Recognition of a Serratia DUF1883 protein by a nanobody

The surface that this nanobody covers on its target, a DUF1883 domain-containing protein from Serratia, has two adjoining parts. One is the strand near the amino terminus, together with side chains from neighbouring strands. The other is a short helix bearing acidic, aromatic and small residues.

Target sequence: MDFLHAQLHLKMGDVVEVHCDRPCTILLMDDAAFAGYTHGQPGRHHGGHCDELPARFTAPADGVWHVVIDAGQFNSALTHSINIYPVN

Starting nanobody: EVQLVESGGGLVQPGGSLRLSCAASGFTFSDYIMSWVRQAPGKGLEWVATIFRDESNKYYVDSVKGRFTISRDNAKKSLYLQMNSLRAEDTAVYYCARLNTGDDSSGLRKLDVHRGQGTLVTVSS

Here is the predicted structure of the unmutated complex.
Amino acid sequence: MDFLHAQLHLKMGDVVEVHCDRPCTILLMDDAAFAGYTHGQPGRHHGGHCDELPARFTAPADGVWHVVIDAGQFNSALTHSINIYPVN
Amino acid sequence: EVQLVESGGGLVQPGGSLRLSCAASGFTFSDYIMSWVRQAPGKGLEWVATIFRDESNKYYVDSVKGRFTISRDNAKKSLYLQMNSLRAEDTAVYYCARLNTGDDSSGLRKLDVHRGQGTLVTVSS
Repeated sequence: MDFLHAQLHLKMGDVVEVHCDRPCTILLMDDAAFAGYTHGQPGRHHGGHCDELPARFTAPADGVWHVVIDAGQFNSALTHSINIYPVN
Repeated sequence: EVQLVESGGGLVQPGGSLRLSCAASGFTFSDYIMSWVRQAPGKGLEWVATIFRDESNKYYVDSVKGRFTISRDNAKKSLYLQMNSLRAEDTAVYYCARLNTGDDSSGLRKLDVHRGQGTLVTVSS
């Protein structure tokens, strides 16, 4: 898969804010969901195709979370940023 | 520096078994998703199996399901591949691979791997 990925350590309630320069799929996933995503299997995730930017996600639990940006054939030319806002 | 050193390859008859090992150093092994990838002669890299930080979270390419088992020992910084019921099509150089990733300071990056020099598995009569 040719998508963008980051692994984040989050606390429940932290907000992840993702900007990108074009419409794309933006997802927040735990380990199990990310494993399924890399192998084309359905899994629990937050987000989806985003026409309204920035995308914002609230971490549903403490732990390691995977953020994906997938713009298909445009992944190589994608401009993006990510911000984390701690709960409170 | 990141180092991944594979071992355990060799020549084996069809139906035989081998266990591959990978010794990791230069990074916090328990923090990384690890994979085995292989390259058959004259072919590109093919994904074989992935294991997440939790030892029980494992995924395999369809052609090896039921025959191969990926495992890890975080305390020993080691990755393993148990290969049973080997077939001629399993002949390849097998690489231990660490998934490269971004974080909140570096941003997201393309999913890619850091891999070792590999160990040759030959399945032949």

Every structure and outcome here is computed, with effects judged by how a prediction model rates the interface and nothing measured in a laboratory. Numbering runs sequentially along each chain and follows no antibody scheme. Each round makes replacements in the template, the best binder so far, and is compared with it.

Round 1. Y59->F/L108->H alters both CDR2, where Y59 rests on target A35 and H39, and CDR3, where L108 lies among target strand residues including L4, I69, H80 and I82. Predicted binding is weaker, and the template stays. The variant has no reliable pose. A polar ring may suit the largely nonpolar site poorly, but the two effects cannot be separated.

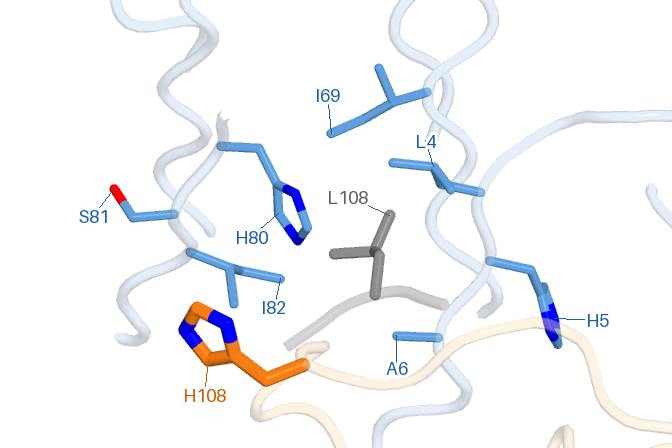
L108->H is overlaid on the template pose near target L4, I69, H80 and I82, with the old side chain gray, the new one orange and target residues blue. Throughout, dashed lines are the polar contacts of just the one model drawn; the discussion ignores those that don't recur across predictions.

Round 2. In I33->Y/D103->V, the CDR1 isoleucine being replaced touches target F34, and the CDR3 aspartate grazes target A6, Q7 and L8. The pair weakens predicted binding and is set aside. The model cannot place this binder with confidence, so contacts offer no explanation.

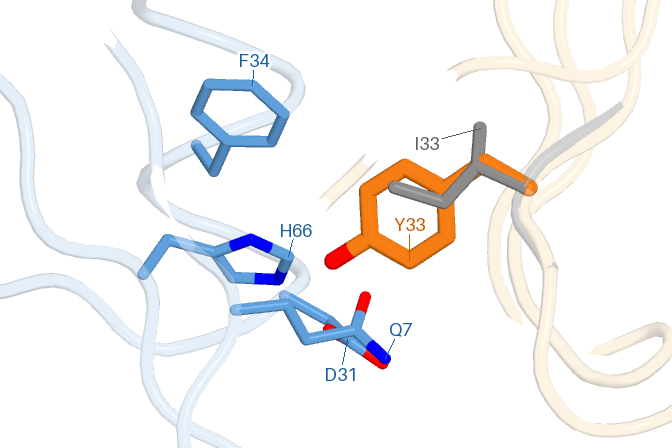
I33->Y is overlaid on the template pose beside target Q7, D31, F34 and H66.

Round 3. T50->A/F52->V shrinks two CDR2 residues: T50 brushes target H39, while F52 lies against target D31, F34 and A35. Predicted binding is essentially unchanged, and the template is retained. A50 still brushes H39, but V52 keeps only D31. New contacts from binder R53, N57 and Y59 to target D31 and A32 may offset the missing ring.

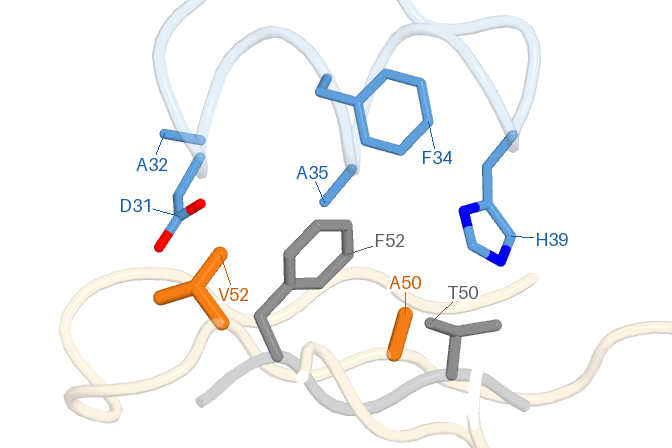
F52->V and T50->A are shown with target D31, A32, F34, A35 and H39.

Round 4. N57->R/S106->T replaces a CDR2 asparagine that skims target D31, A32 and A35, and a CDR3 serine with no steady partner. Predicted binding is stronger, and the variant becomes the template. R57 forms a salt bridge with target D31 and leans on V64, while binder Y59 gains a hydrogen bond to D31. T106 makes no steady contact. Charge pairing is a plausible reason, although this round isolates neither replacement.

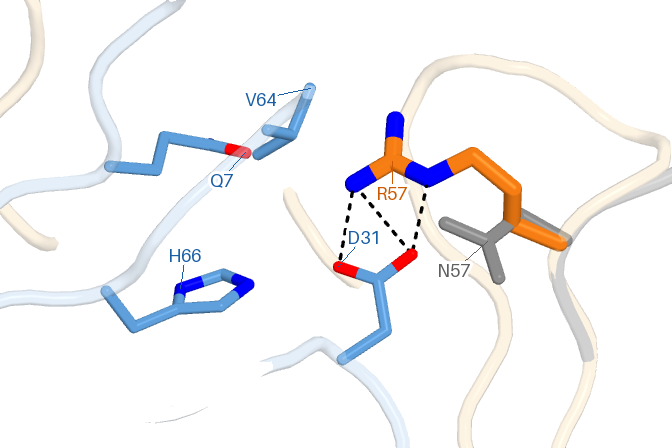
N57->R is shown near target Q7, D31, V64 and H66, with the old binder overlaid on the new pose.

Round 5. G107->R adds a long, charged side chain where a CDR3 glycine lightly touches target H5, A6 and I82. This strengthens predicted binding and is carried forward. The arginine itself only grazes H5 and A6. Elsewhere, binder S35 gains a hydrogen bond to target H39 and binder W47 meets target Q41, while binder G102 and D104 lose backbone pairing with the target's first strand. The benefit may be indirect, arising from a reshaped loop.

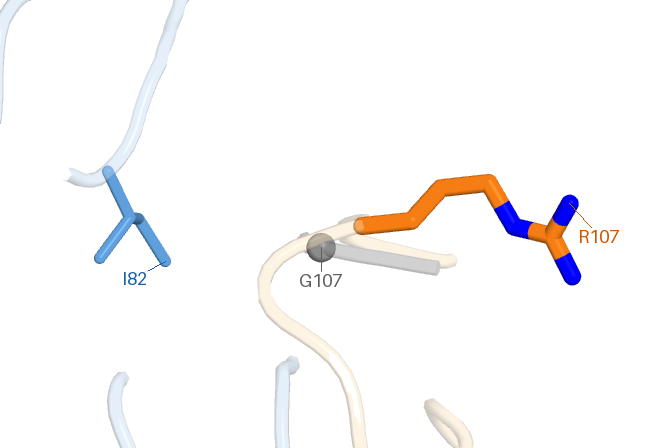
G107->R is shown with target I82.

Round 6. T106->S removes a methyl group from a residue that now rests on target I82 and I84. Predicted binding weakens, so threonine stays. Serine merely skims target A6, Q7 and L8, which suggests that the methyl helps seat the loop against the two isoleucines.

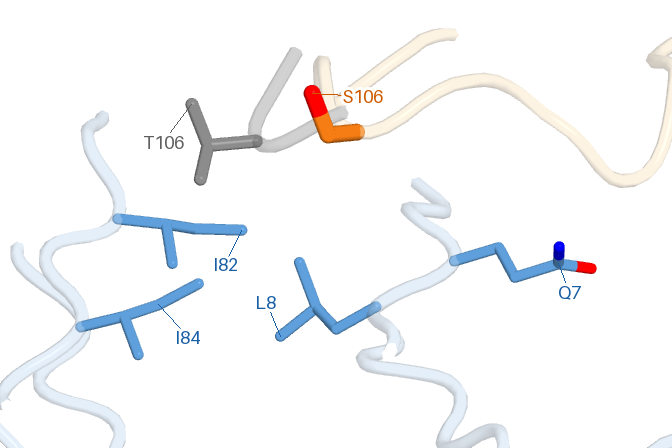
T106->S is shown with target Q7, L8, I82 and I84.

Round 7. S35->R/L111->W enlarges two residues. S35 in CDR1 hydrogen-bonds to target H39, and L111 in CDR3 touches target F3 and T38 while pairing with the F3 backbone. Predicted binding is far weaker, and neither is kept. R35 bonds to the backbone of target A35 in place of H39, and W111 touches F3 without the backbone bond. Crowding at either site could be responsible.

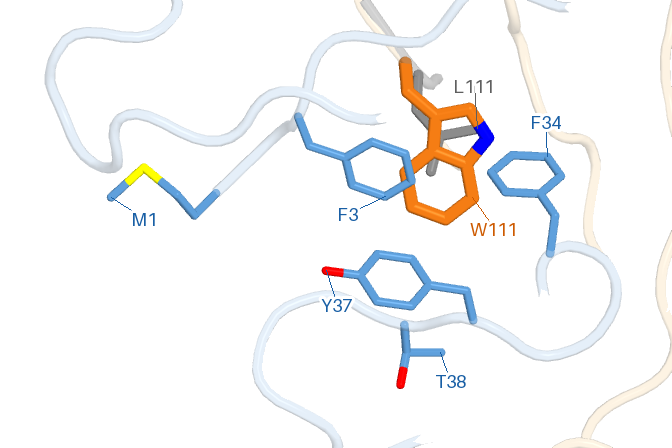
L111->W is shown among target M1, F3, F34, Y37 and T38.

Round 8. T101->G/T106->W replaces two CDR3 threonines, the first against target H5 and F34, the second against target I82 and I84. The variant is dropped, with much weaker predicted binding. G101 has no steady contact, W106 moves toward target L4, I69 and H80, and binder D104 loses its hydrogen bonds to target Q7 and H9. Lost packing and a displaced loop may both contribute.

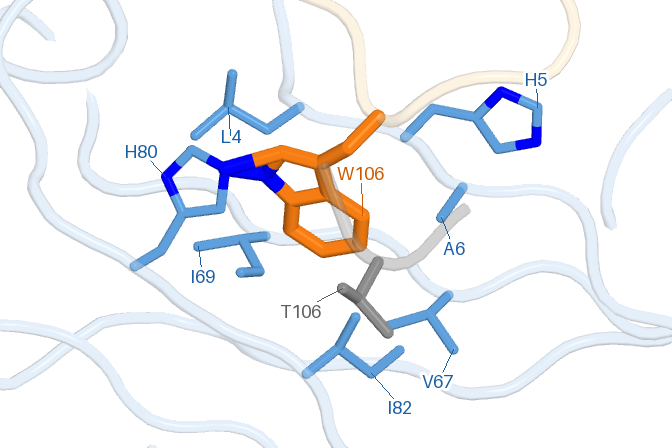
T106->W is shown near target L4, H5, I69 and H80, with the old binder overlaid on the new pose.

Round 9. L111->W alone replaces the leucine beside target F3 and T38. Predicted binding weakens greatly, and the template stands. The pose shifts: W111 leaves F3 to bond with target T38 and H39, and binder S35 and V37 lose their hold on H39. The indole seems too large for the leucine's place.

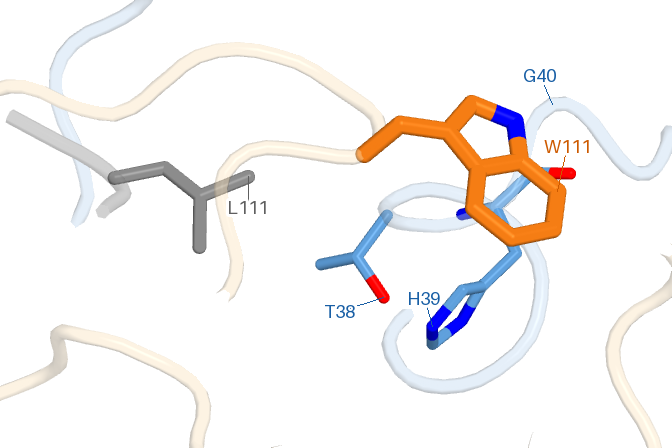
L111->W is shown near target T38, H39 and G40, with the old binder overlaid on the new pose.

Round 10. S35->R/L99->W changes two residues facing the helix, S35 at target H39 and L99 of CDR3 at target T38. Far weaker predicted binding rules the pair out. No dependable pose emerges, so crowding against the helix is only a conjecture.

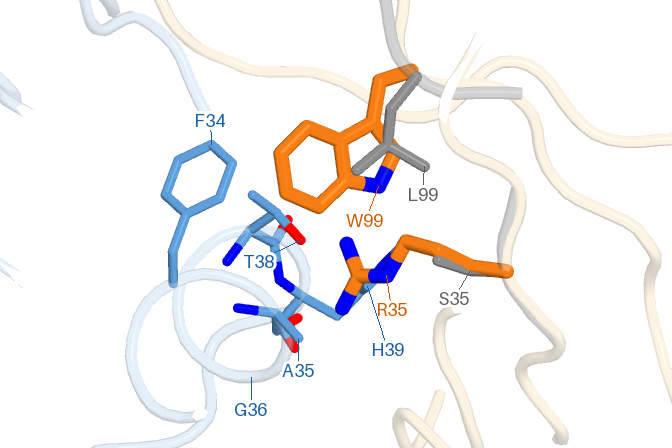
L99->W and S35->R are overlaid on the template pose beside target F34, A35, T38 and H39.

Round 11. L108->T/L111->V shortens two CDR3 leucines, one among target L4, H5, A6, I69, H80 and I82, the other against target F3 and T38. Predicted binding grows stronger, and both enter the template. T108 gives up A6, I69 and I82 but hydrogen-bonds to H80. V111 keeps the F3 backbone bond and touches H5, and binder K110 gains contacts with target D2 and S76. Both new residues are beta-branched and may favor an extended chain along the target strand, though their shares are unknown.

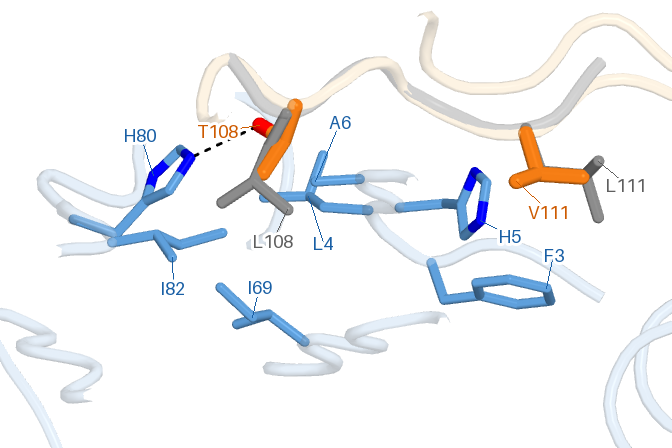
L108->T and L111->V are shown with target F3, L4, H5, I69, H80 and I82.

Round 12. R57->F puts an aromatic ring where arginine pairs with target D31 and touches V64. Predicted binding is much weaker, so arginine remains. F57 hardly reaches D31 and cannot complement its charge, which supports a role for the salt bridge.

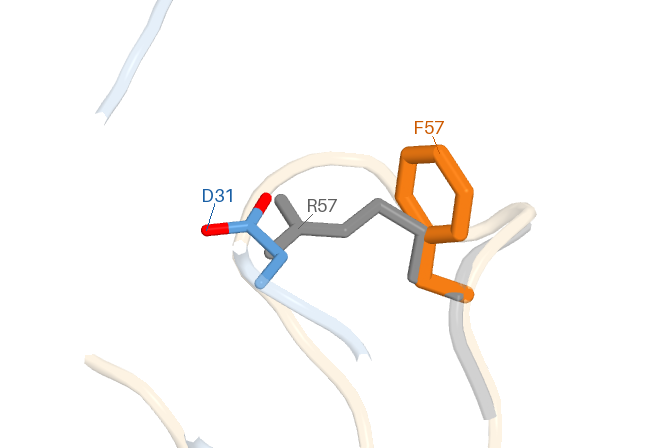
R57->F is shown near target D31, with the old binder overlaid on the new pose.

Round 13. F52->V/T101->D replaces a ring now lying on target D31, F34 and H66, and a threonine on target H5 and F34. Predicted binding weakens sharply, and the pair is discarded. The pose is uncertain. Valine was tolerated in round 3, which casts suspicion on a charge beside target F34, but that round had a different template and companion replacement.

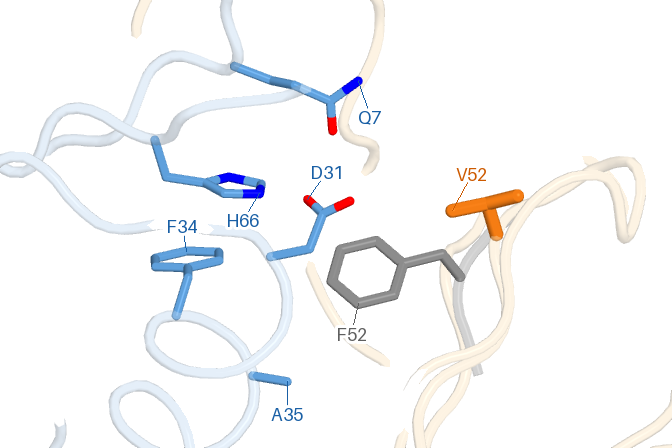
F52->V is shown with target Q7, D31, F34, A35 and H66.

Round 14. Y59->F removes the hydroxyl from a tyrosine that hydrogen-bonds to target D31 and covers D31 and A32. Predicted binding holds about level, and the template keeps tyrosine. F59 covers the same residues, so the hydrogen bond appears to add little.

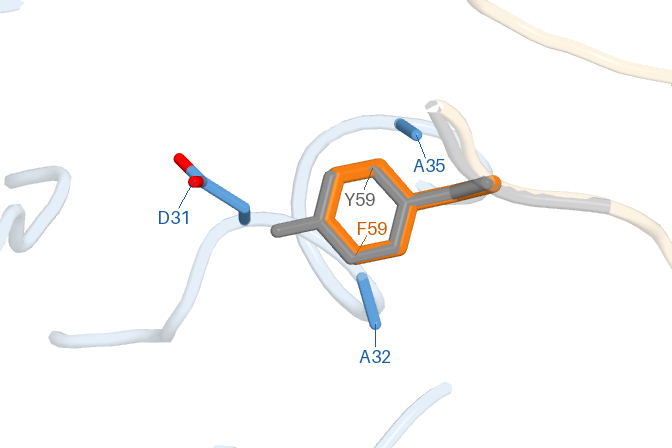
Y59->F is shown with target D31, A32 and A35.

Round 15. R109->H/V111->T changes CDR3 residues whose backbones pair with target H5 and F3, respectively; the valine also lies against both. The result is weaker predicted binding, and neither is adopted. Both backbone bonds persist. T111 adds a hydrogen bond to the F3 backbone but loses H5. Reduced nonpolar contact may be the cost, as may the missing arginine.

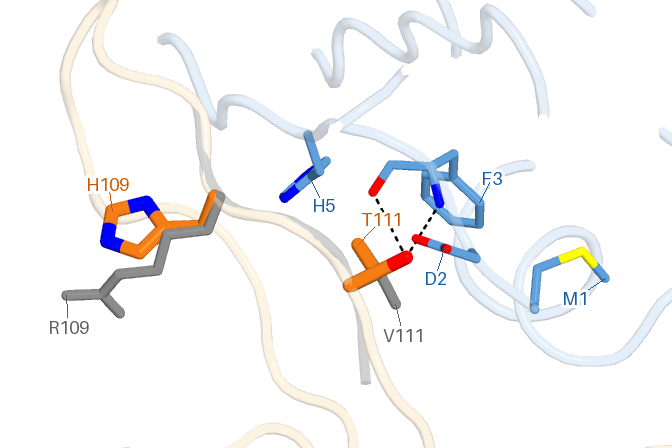
V111->T and R109->H are shown with target M1, D2, F3 and H5.

Round 16. R57->S/Y59->I replaces two CDR2 residues that engage target D31, by a salt bridge and a hydrogen bond respectively. Predicted binding is far weaker, leaving the template as it is. There is no trustworthy pose to inspect, though loss of the charge pair would agree with round 12.

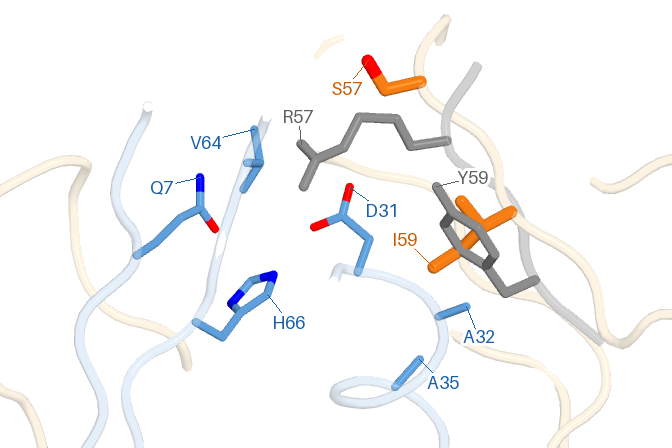
Y59->I and R57->S are shown with target D31, A32, A35, V64 and H66.

Round 17. G102->Y/T106->F introduces two rings into CDR3, where the G102 backbone bonds to target H5 and T106 meets target I82 and I84. The pair greatly weakens predicted binding and is not kept. Y102 only brushes H5, F106 retains just I84, and binder D104 loses target Q7 and H9. Either ring could distort the loop.

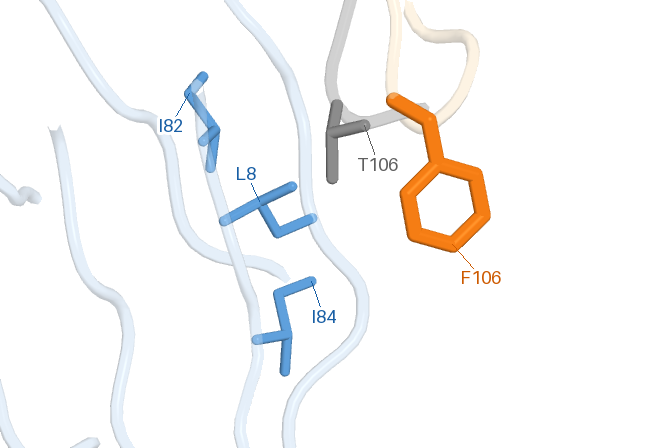
T106->F is shown with target L8, I82 and I84.

Round 18. R107->F replaces the arginine that grazes target H5 and A6. Predicted binding is weaker, and arginine is retained. Phenylalanine makes the same faint contacts, so these do not explain the difference.

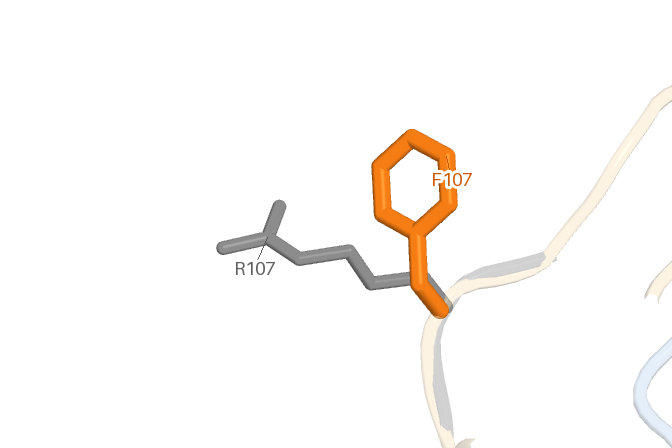
R107->F is shown with no target residue near enough to draw.

Round 19. T106->W alone replaces the threonine on target I82 and I84. Much weaker predicted binding follows, and the template stands. W106 finds no steady partner, and the bonds from binder S105 to target Q7 and binder K110 to target S76 disappear. As rounds 8 and 17 also suggest, a large ring here probably unseats the loop.

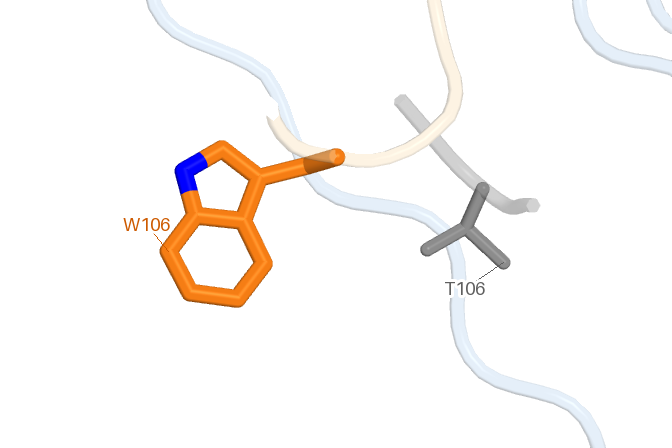
T106->W is shown with the old binder overlaid on the new pose and no target residue near enough to draw.

The best design is the template from round 11. It carries N57->R/S106->T/G107->R/L108->T/L111->V, its interface is modelled with confidence, and its predicted binding is far stronger than that of the start.

Final nanobody: EVQLVESGGGLVQPGGSLRLSCAASGFTFSDYIMSWVRQAPGKGLEWVATIFRDESRKYYVDSVKGRFTISRDNAKKSLYLQMNSLRAEDTAVYYCARLNTGDDSTRTRKVDVHRGQGTLVTVSS

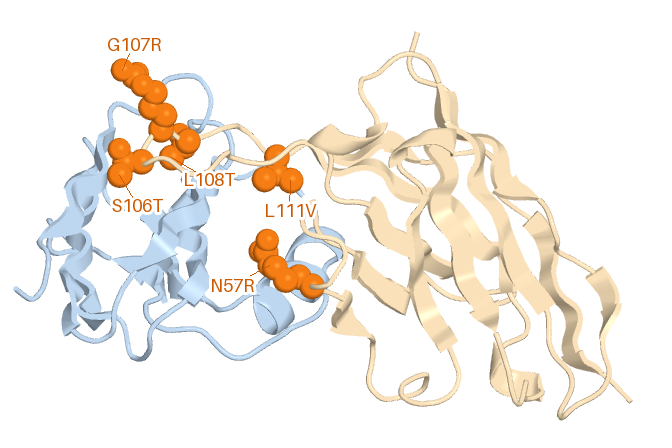
The final complex shows the target in pale blue and the binder in pale orange, with side chains that differ from the start as orange spheres.

Along the target's first strand, the predictions favor a CDR3 that pairs backbone to backbone, with binder S105, R109 and V111 meeting target Q7, H5 and F3, and binder D104 bonding to target Q7 and H9. Compact, branched side chains suit this stretch: threonine at 106 against target I82 and I84, and T108 with V111, supported as a pair. Arginine is preferred at binder 107, although its own contacts do not show why.

At the helix, the predictions favor arginine at binder 57 opposite target D31 and retain the small, polar S35 beside target H39. Binder F52 and T101 cover target F34, and either tyrosine or phenylalanine serves at binder 59. The clearest things to avoid in the binder are tryptophan at 106 or 111 and phenylalanine at 57, followed by serine at 106 and phenylalanine at 107. Added bulk at 35, 99 or 102, and glycine or aspartate at 101, are also disfavored, but only on the evidence of paired replacements.